Engineer: How does a small helical binder grip a surface where arginines and lysines surround exposed backbone and small nonpolar patches? That is the problem at this site on a DsrE/DsrF-like family protein from Pseudomonadota.

The target sequence is: MRFRTFAVAGLIAMASGTGAMPAGAKQSVISDFGAITSVEGAGERPDRSLRYRVLFSVTKAAATPDKINPSLEKVARFLNLLGADGVRPAPGDVVVIVHGPATPIVVDDAAYAKTTGNSMNPNLALIGALTRAGVSVRVCSQALVGNKIAPATVDKVVHVDVSALTTMASLQLRGWALIPD

The starting minibinder, 69 residues long, is: MKLTFDEQTKAIEKFFAEAMKALDEEMAKGNIDKYEYQELTDKYYFEAEKKYAEAQGEEFDEADSYFSQ

Computed backbone of the complex, before any changes:
Amino acid sequence: MRFRTFAVAGLIAMASGTGAMPAGAKQSVISDFGAITSVEGAGERPDRSLRYRVLFSVTKAAATPDKINPSLEKVARFLNLLGADGVRPAPGDVVVIVHGPATPIVVDDAAYAKTTGNSMNPNLALIGALTRAGVSVRVCSQALVGNKIAPATVDKVVHVDVSALTTMASLQLRGWALIPD
Amino acid sequence: MKLTFDEQTKAIEKFFAEAMKALDEEMAKGNIDKYEYQELTDKYYFEAEKKYAEAQGEEFDEADSYFSQ
Repeated sequence: MRFRTFAVAGLIAMASGTGAMPAGAKQSVISDFGAITSVEGAGERPDRSLRYRVLFSVTKAAATPDKINPSLEKVARFLNLLGADGVRPAPGDVVVIVHGPATPIVVDDAAYAKTTGNSMNPNLALIGALTRAGVSVRVCSQALVGNKIAPATVDKVVHVDVSALTTMASLQLRGWALIPD
Repeated sequence: MKLTFDEQTKAIEKFFAEAMKALDEEMAKGNIDKYEYQELTDKYYFEAEKKYAEAQGEEFDEADSYFSQ
């Protein structure tokens, strides 16, 4: 039995079957990113008794600047996977630290165009969606320096941390599980 | 009134979403700068963390919060 979708969201009233179906209302903690597929009978499902304090290291660059960063989209997918099983991390429980070659994804459109040649930063919509869902998105200040990025060009929702090293160490010492890139 | 854990976590999500919307509005008006925005966002993460601990019936150690600064 599938959830009914409504006509406002382009409703298609379809019965749920076994196996995978495309994203619908059930997957959407982050509706525009991180699509998931339901697989009936799959094990190791999200566990409501666990506190999901999770730190994502995002350091790999996307193949081209006009595409959203796949490592960053994985964070949205994680939220959608948890949400499909009724698990909702509290705001701040999921943290992203951006560093290394991925660092340009956090800048405003003007800086992104100057750095990459692409007229807009496609990652900003994803970063905004993650932040509204309670994800804390942070960037390594040492990486900003190394990439010659002025902190003033970093998007307002992204916190500038002293370093990815100390953020990752601190959160792991406090019990955040690391998802490496 | 006693809320279930699910109702409490939805209330925490709503609290955070409304707080962030208010911050976006204040910044758009020029009433706060980017650094104030970020500082307030960390305070809202801290508040959400505290509310979540309360919803679980757990003690919240404010000094051990990543967001307490």

Analyst: It has to match charge and shape together, using two helices and a trailing loop. All the structures and changes in binding described here are predictions rather than measurements.

Engineer: What happens with D24E, in the binder's first helix?

Analyst: The modelled interface deteriorates. D24 only grazes target K156. Glutamate keeps the charge and adds reach, but the variant cannot be placed reliably, so contacts do not explain the loss. The starting design stays.

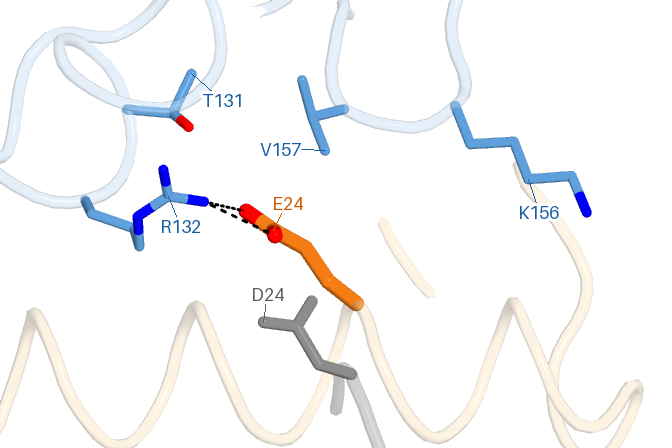
D24E near target T131, R132, K156 and V157, with the old side chain gray, the new one orange and target residues blue. Dashes in these pictures mark polar contacts in a single prediction; a bond that most other predictions lack is treated as absent in the text.

Engineer: And M20F, in the same helix?

Analyst: The modelled interface improves greatly, and M20F is carried forward. Methionine hardly reaches target T131, whereas phenylalanine rests against T131 and V157. The binder also shifts, bringing its F5 onto target V29, G83 and G86, while its E13 loses a salt bridge to target R88. The gain could come from the ring's packing, the new pose or both.

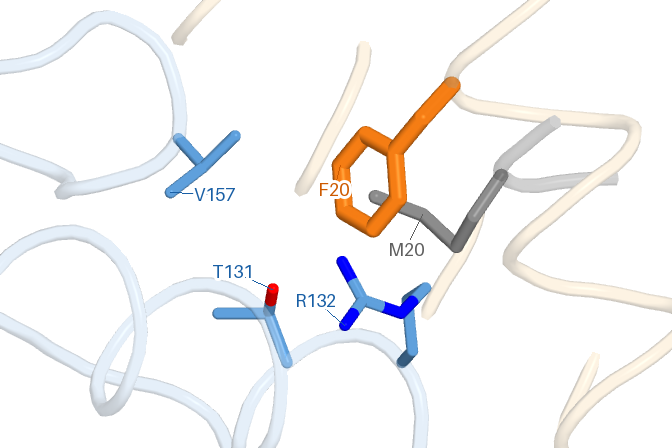
M20F beside target T131, R132 and V157.

Engineer: What does A48W do in the second helix?

Analyst: Against the best design so far, the modelled interface deteriorates. Alanine sits on target P91, and tryptophan extends to A133 and G134 too. However, the binder moves and its F5 loses the contacts it has just gained. Bulk here probably costs more elsewhere than it earns locally.

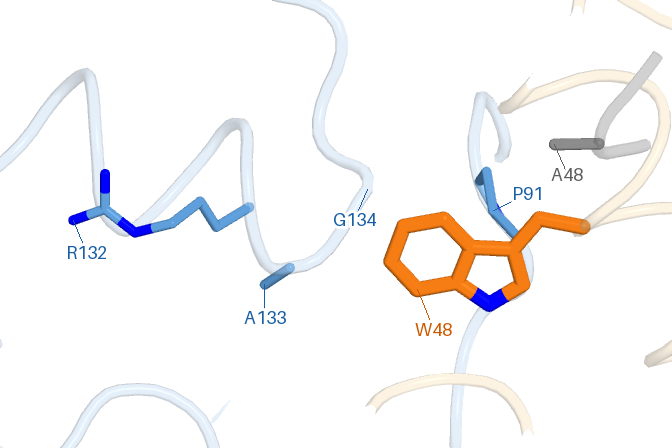
A48W with target P91, R132, A133 and G134.

Engineer: How about S65Y, in the trailing loop?

Analyst: There is a large deterioration in the modelled interface. Serine brushes target R174, and tyrosine finds no lasting partner. The pose changes, breaking the salt bridges from binder D42 to target R138 and from binder E49 to target R53. The loop may not accommodate a large ring here.

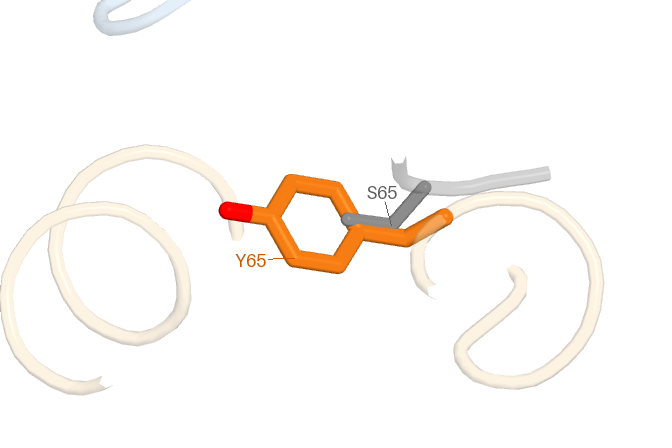
S65Y, with the old binder laid onto the new pose and no target residue near enough to draw.

Engineer: What about Q38Y, in the second helix?

Analyst: The modelled interface deteriorates sharply. Glutamine hydrogen-bonds to the backbone of target V158 and lies against H159. Losing that flexible amide is a plausible cause, but the variant's placement is too uncertain to say what tyrosine does.

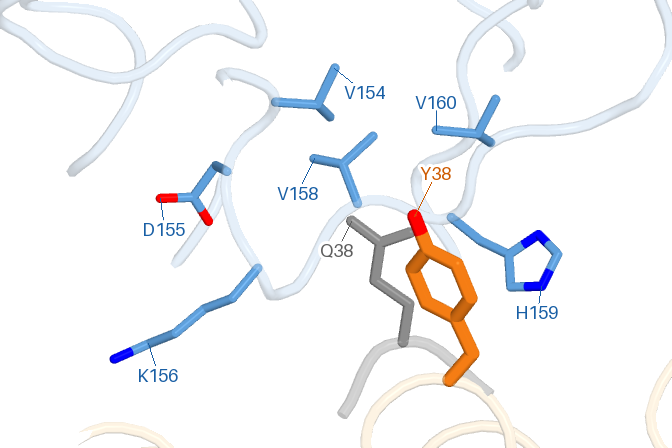
Q38Y laid onto the earlier pose, near target V154, D155, K156, V158, H159 and V160.

Engineer: One helical turn along, how does D42W fare?

Analyst: It makes the modelled interface deteriorate. Aspartate forms a salt bridge with target R138 and a hydrogen bond with H159, both on strands. Tryptophan merely leans on them, and binder E49 loses its pairing with target R53. Packing seems a poor substitute for these polar bonds.

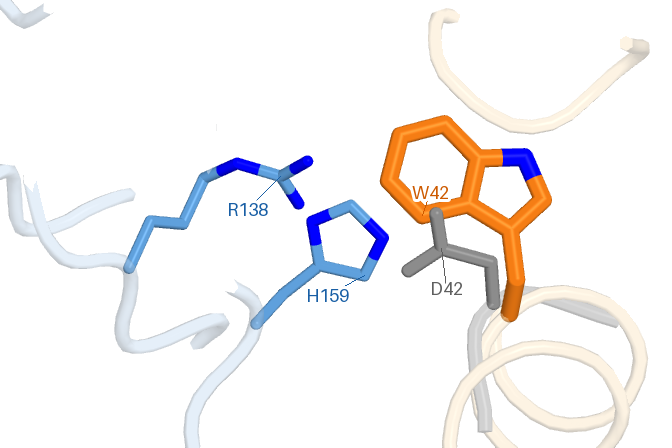
D42W by target R138 and H159, with the old binder laid onto the new pose.

Engineer: And D42R?

Analyst: Here the modelled interface deteriorates severely. Arginine loses aspartate's bonds and only skims target H159. The binder shifts, pulling its F5 off target V29, G83 and G86. A positive charge facing target R138 is probably repelled, which would explain a larger loss than with neutral tryptophan.

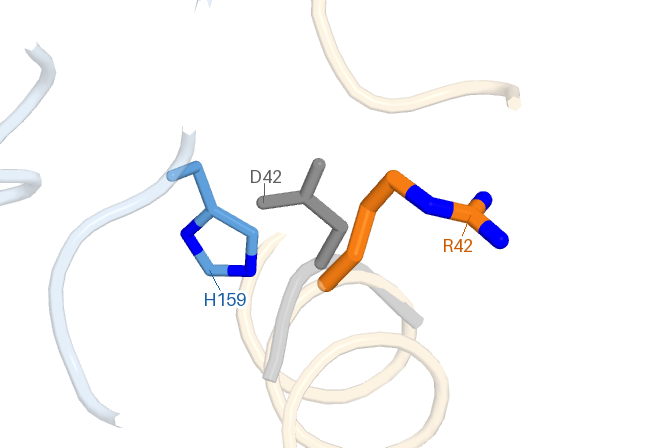
D42R by target H159, with the old binder laid onto the new pose.

Engineer: What comes of I12L, in the first helix?

Analyst: The modelled interface deteriorates. The binder's isoleucine fits against target R88, P91 and A133, but leucine keeps only P91. They are the same size, so the position of the branch appears to matter.

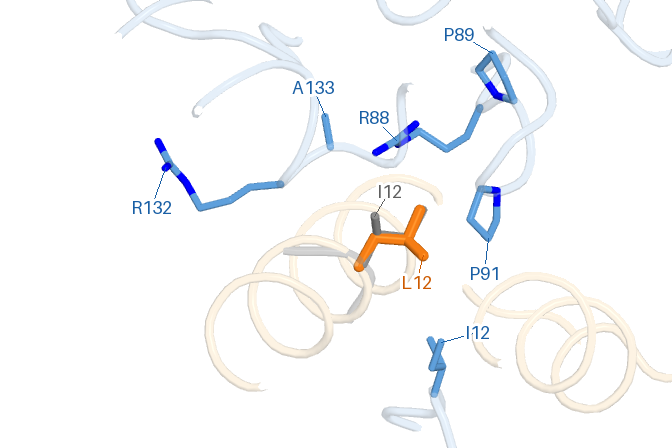
Binder I12L, overlaid in the new pose, near target R88, P89, P91, R132 and A133.

Engineer: How does T9D compare, nearby on that helix?

Analyst: The modelled interface improves, and T9D joins M20F in the best design so far. Threonine's hydrogen bond to target R88 becomes a salt bridge, so charge pairing is the likely benefit. Elsewhere, binder E13 meets target R132, and binder Q38 trades the backbone of target V158 for that of V154 and D155.

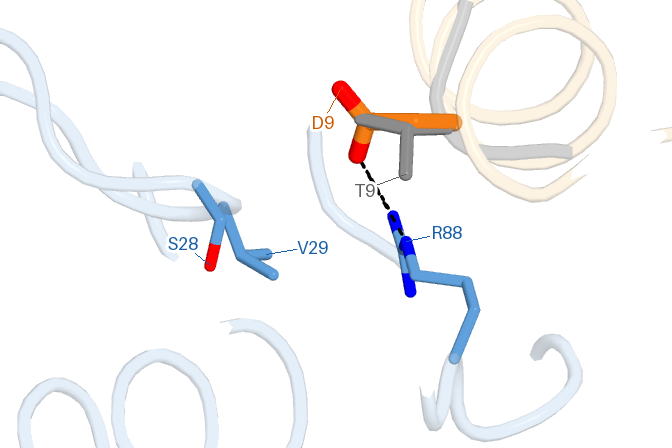
T9D with target S28, V29 and R88.

Engineer: On that background, what does Q38W do?

Analyst: A large deterioration of the modelled interface follows. Glutamine bonds to the backbone of target V154 and D155 and touches K156. Tryptophan instead lies on H159 and V160 without those bonds. Together with Q38Y, this suggests that the exposed backbone suits a slender amide better than a ring.

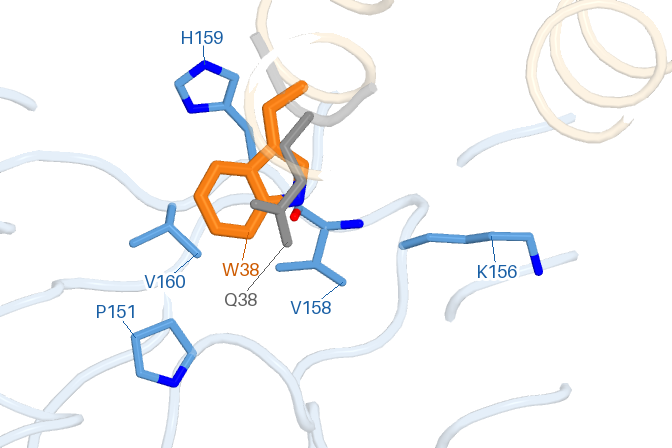
Q38W, overlaid in the new pose, near target P151, K156, V158, H159 and V160.

Engineer: What about D9S?

Analyst: The modelled interface deteriorates, so D9 stays. The salt bridge to target R88 reverts to a hydrogen bond, and binder E13 and Q38 lose their recently gained contacts. Serine and threonine both trail aspartate, which supports a role for the negative charge.

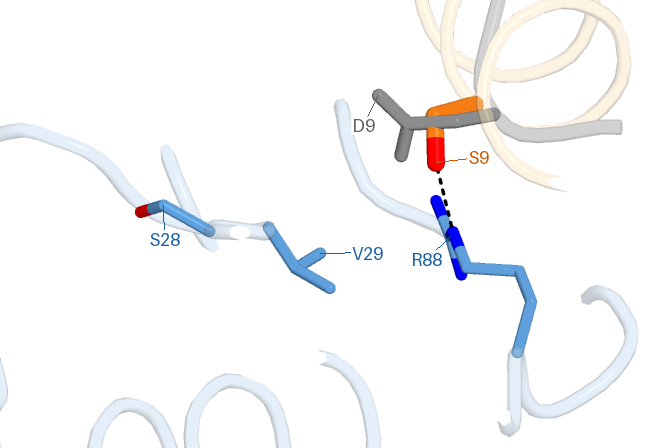
D9S with target S28, V29 and R88.

Engineer: And F20N?

Analyst: The modelled interface is essentially unchanged, and F20 is retained. Asparagine gives up the packing on target T131 and V157 and only brushes R132. Meanwhile, binder D64 gains a salt bridge to target R51, and binder E49 no longer sits near the like charge of target D93. These changes may compensate, but the result warns against crediting the M20F gain to ring packing alone.

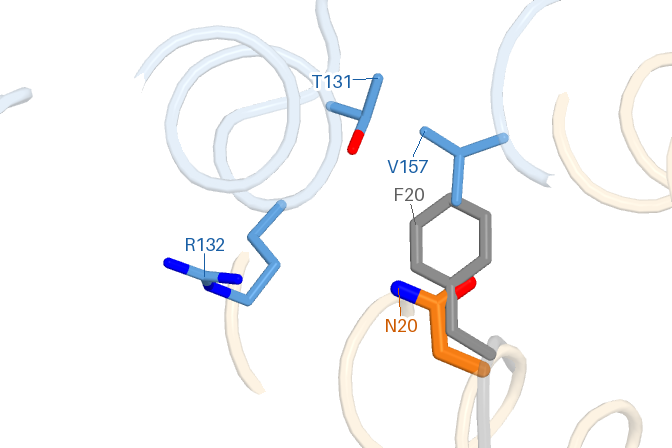
F20N beside target T131, R132 and V157.

Engineer: Near the start of the first helix, what does F5Y do?

Analyst: It leaves the modelled interface about level, so F5 remains. Both rings cover target G83, G86, V87 and R88, with tyrosine touching K26 in place of S28. Glycines leave backbone accessible to a flat ring, and the added hydroxyl seems to matter little.

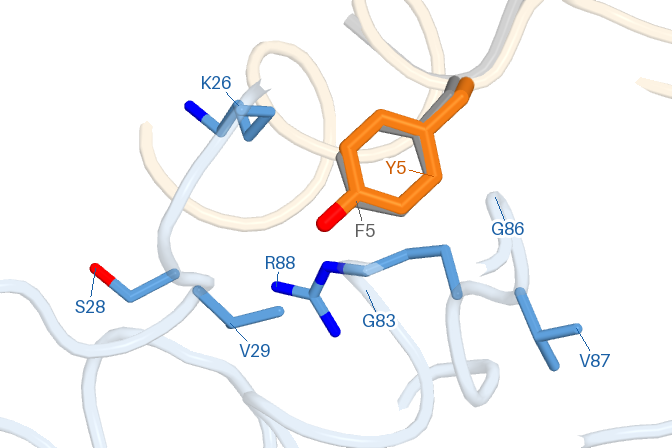
F5Y among target K26, S28, V29, G83, G86, V87 and R88.

Engineer: How about F5H?

Analyst: With histidine, the modelled interface deteriorates. It still covers target G83, G86, V87 and R88 but loses S28. The contacts change little, so the cause may be that a smaller, more polar ring gains less from burial on this patch.

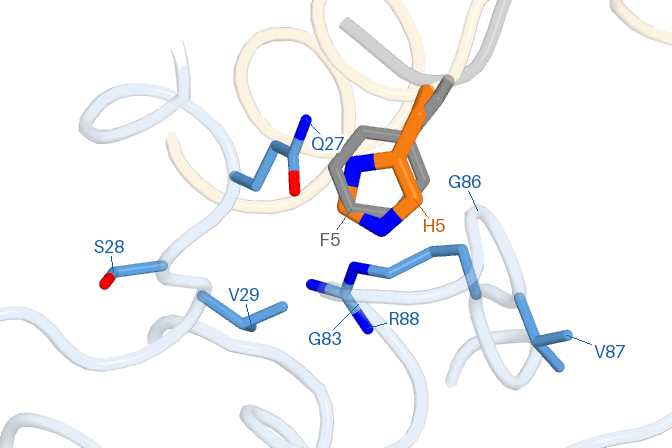
F5H among target Q27, S28, V29, G83, G86, V87 and R88.

Engineer: What happens with Y52V, in the second helix?

Analyst: The modelled interface deteriorates greatly. Tyrosine lies over target A90 and P91, whereas valine meets target M14 in a shifted pose. Binder D64 also loses its bonds to target R53. Aromatic rings stack well on proline, and valine is probably too short to preserve that fit.

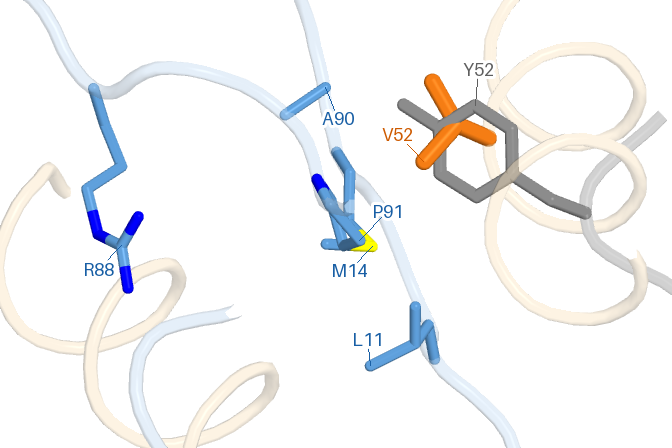
Y52V with target L11, M14, R88, A90 and P91.

Engineer: And Y45S, in the same helix?

Analyst: This mutation makes the modelled interface deteriorate. Tyrosine spans target G134, V135 and S136 and hydrogen-bonds to the V135 backbone. Serine makes only a glancing contact with target P91. It keeps a hydroxyl but apparently lacks the reach and surface to do the same job.

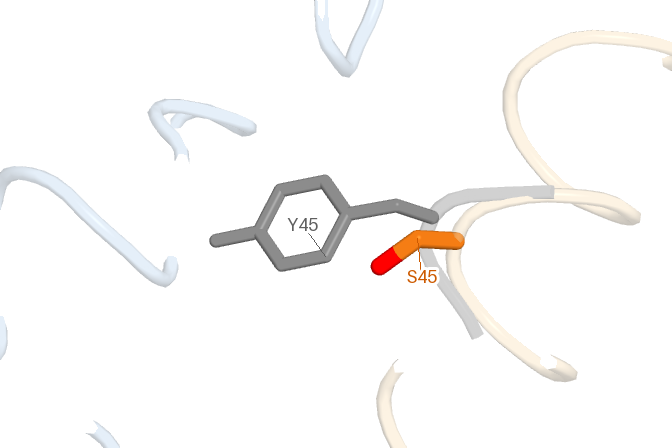
Y45S, with the old binder laid onto the new pose and no target residue within drawing range.

Engineer: What does S65Y do now that the binder carries D9?

Analyst: The modelled interface again deteriorates severely. Serine's faint contact with target R174 gives way to a tyrosine with no stable partner. The binder shifts, separating its Q8 from target R88 and breaking its Q38 bond to target V154. The same outcome on both backgrounds suggests that tyrosine here disturbs the wider pose.

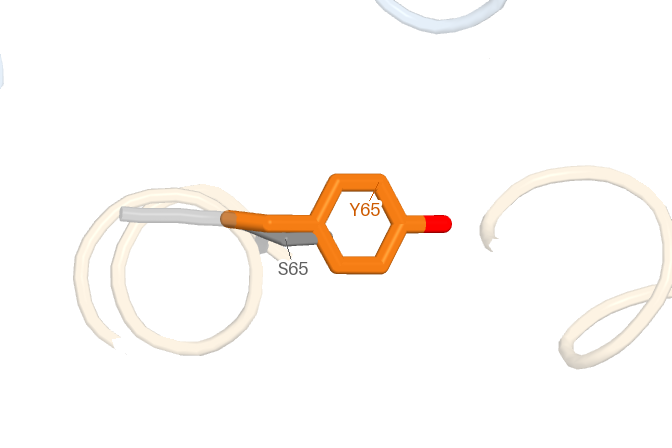
S65Y, with the earlier binder overlaid on the new pose and no target residue close enough to show.

Engineer: What about F5T?

Analyst: The deterioration in the modelled interface is large. Threonine has no consistent hold on the patch that phenylalanine covers. The pose moves, and binder Q8, D9 and I12 lose their contacts with target R88. With tyrosine tolerated and histidine intermediate, a broad aromatic ring seems to anchor this end of the helix.

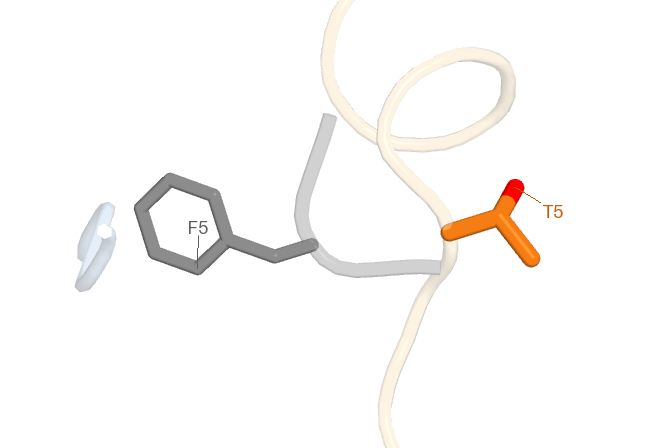
F5T, with the old binder laid onto the new pose and no target residue near enough to draw.

Engineer: Which design is best overall?

Analyst: It is M20F/T9D, whose modelled interface is greatly improved over the start and is predicted with confidence.

Its sequence is: MKLTFDEQDKAIEKFFAEAFKALDEEMAKGNIDKYEYQELTDKYYFEAEKKYAEAQGEEFDEADSYFSQ

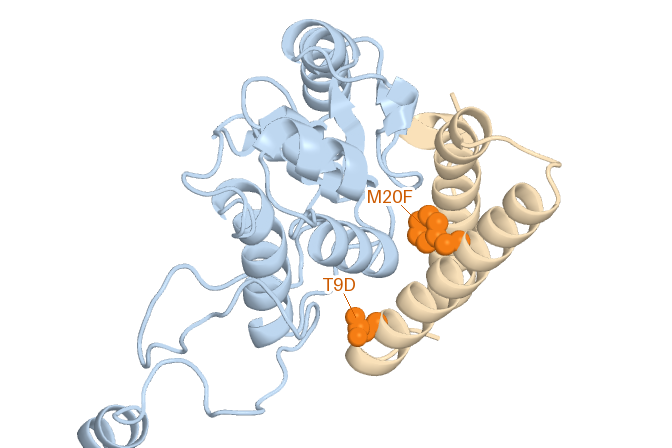
The final complex, with the target pale blue, the binder pale orange and the M20F/T9D side chains as orange spheres.

Engineer: So what does this target want from a binder?

Analyst: The predictions favor acids facing its arginines: binder D9 at target R88, and binder D42 at target R138 and H159. They also favor rings on its backbone and proline surfaces. That means phenylalanine or tyrosine at binder position 5 over target G83 and G86, binder Y45 along target G134 to S136, and binder Y52 on target A90 and P91. Around that proline, the binder does better with isoleucine than leucine at 12, and with alanine than tryptophan at 48. Binder Q38 supplies an amide for exposed target backbone. At binder position 20, phenylalanine is far preferable to methionine, although asparagine does about as well in the design carrying D9.

The predictions disfavor a positive charge at binder position 42, large rings at 38, 42, 48 or 65, smaller replacements for the rings at 5, 45 and 52, and, for unclear reasons, glutamate at 24. Extra local contact does not appear to pay when it sacrifices a polar bond or moves the rest of the binder off its footing.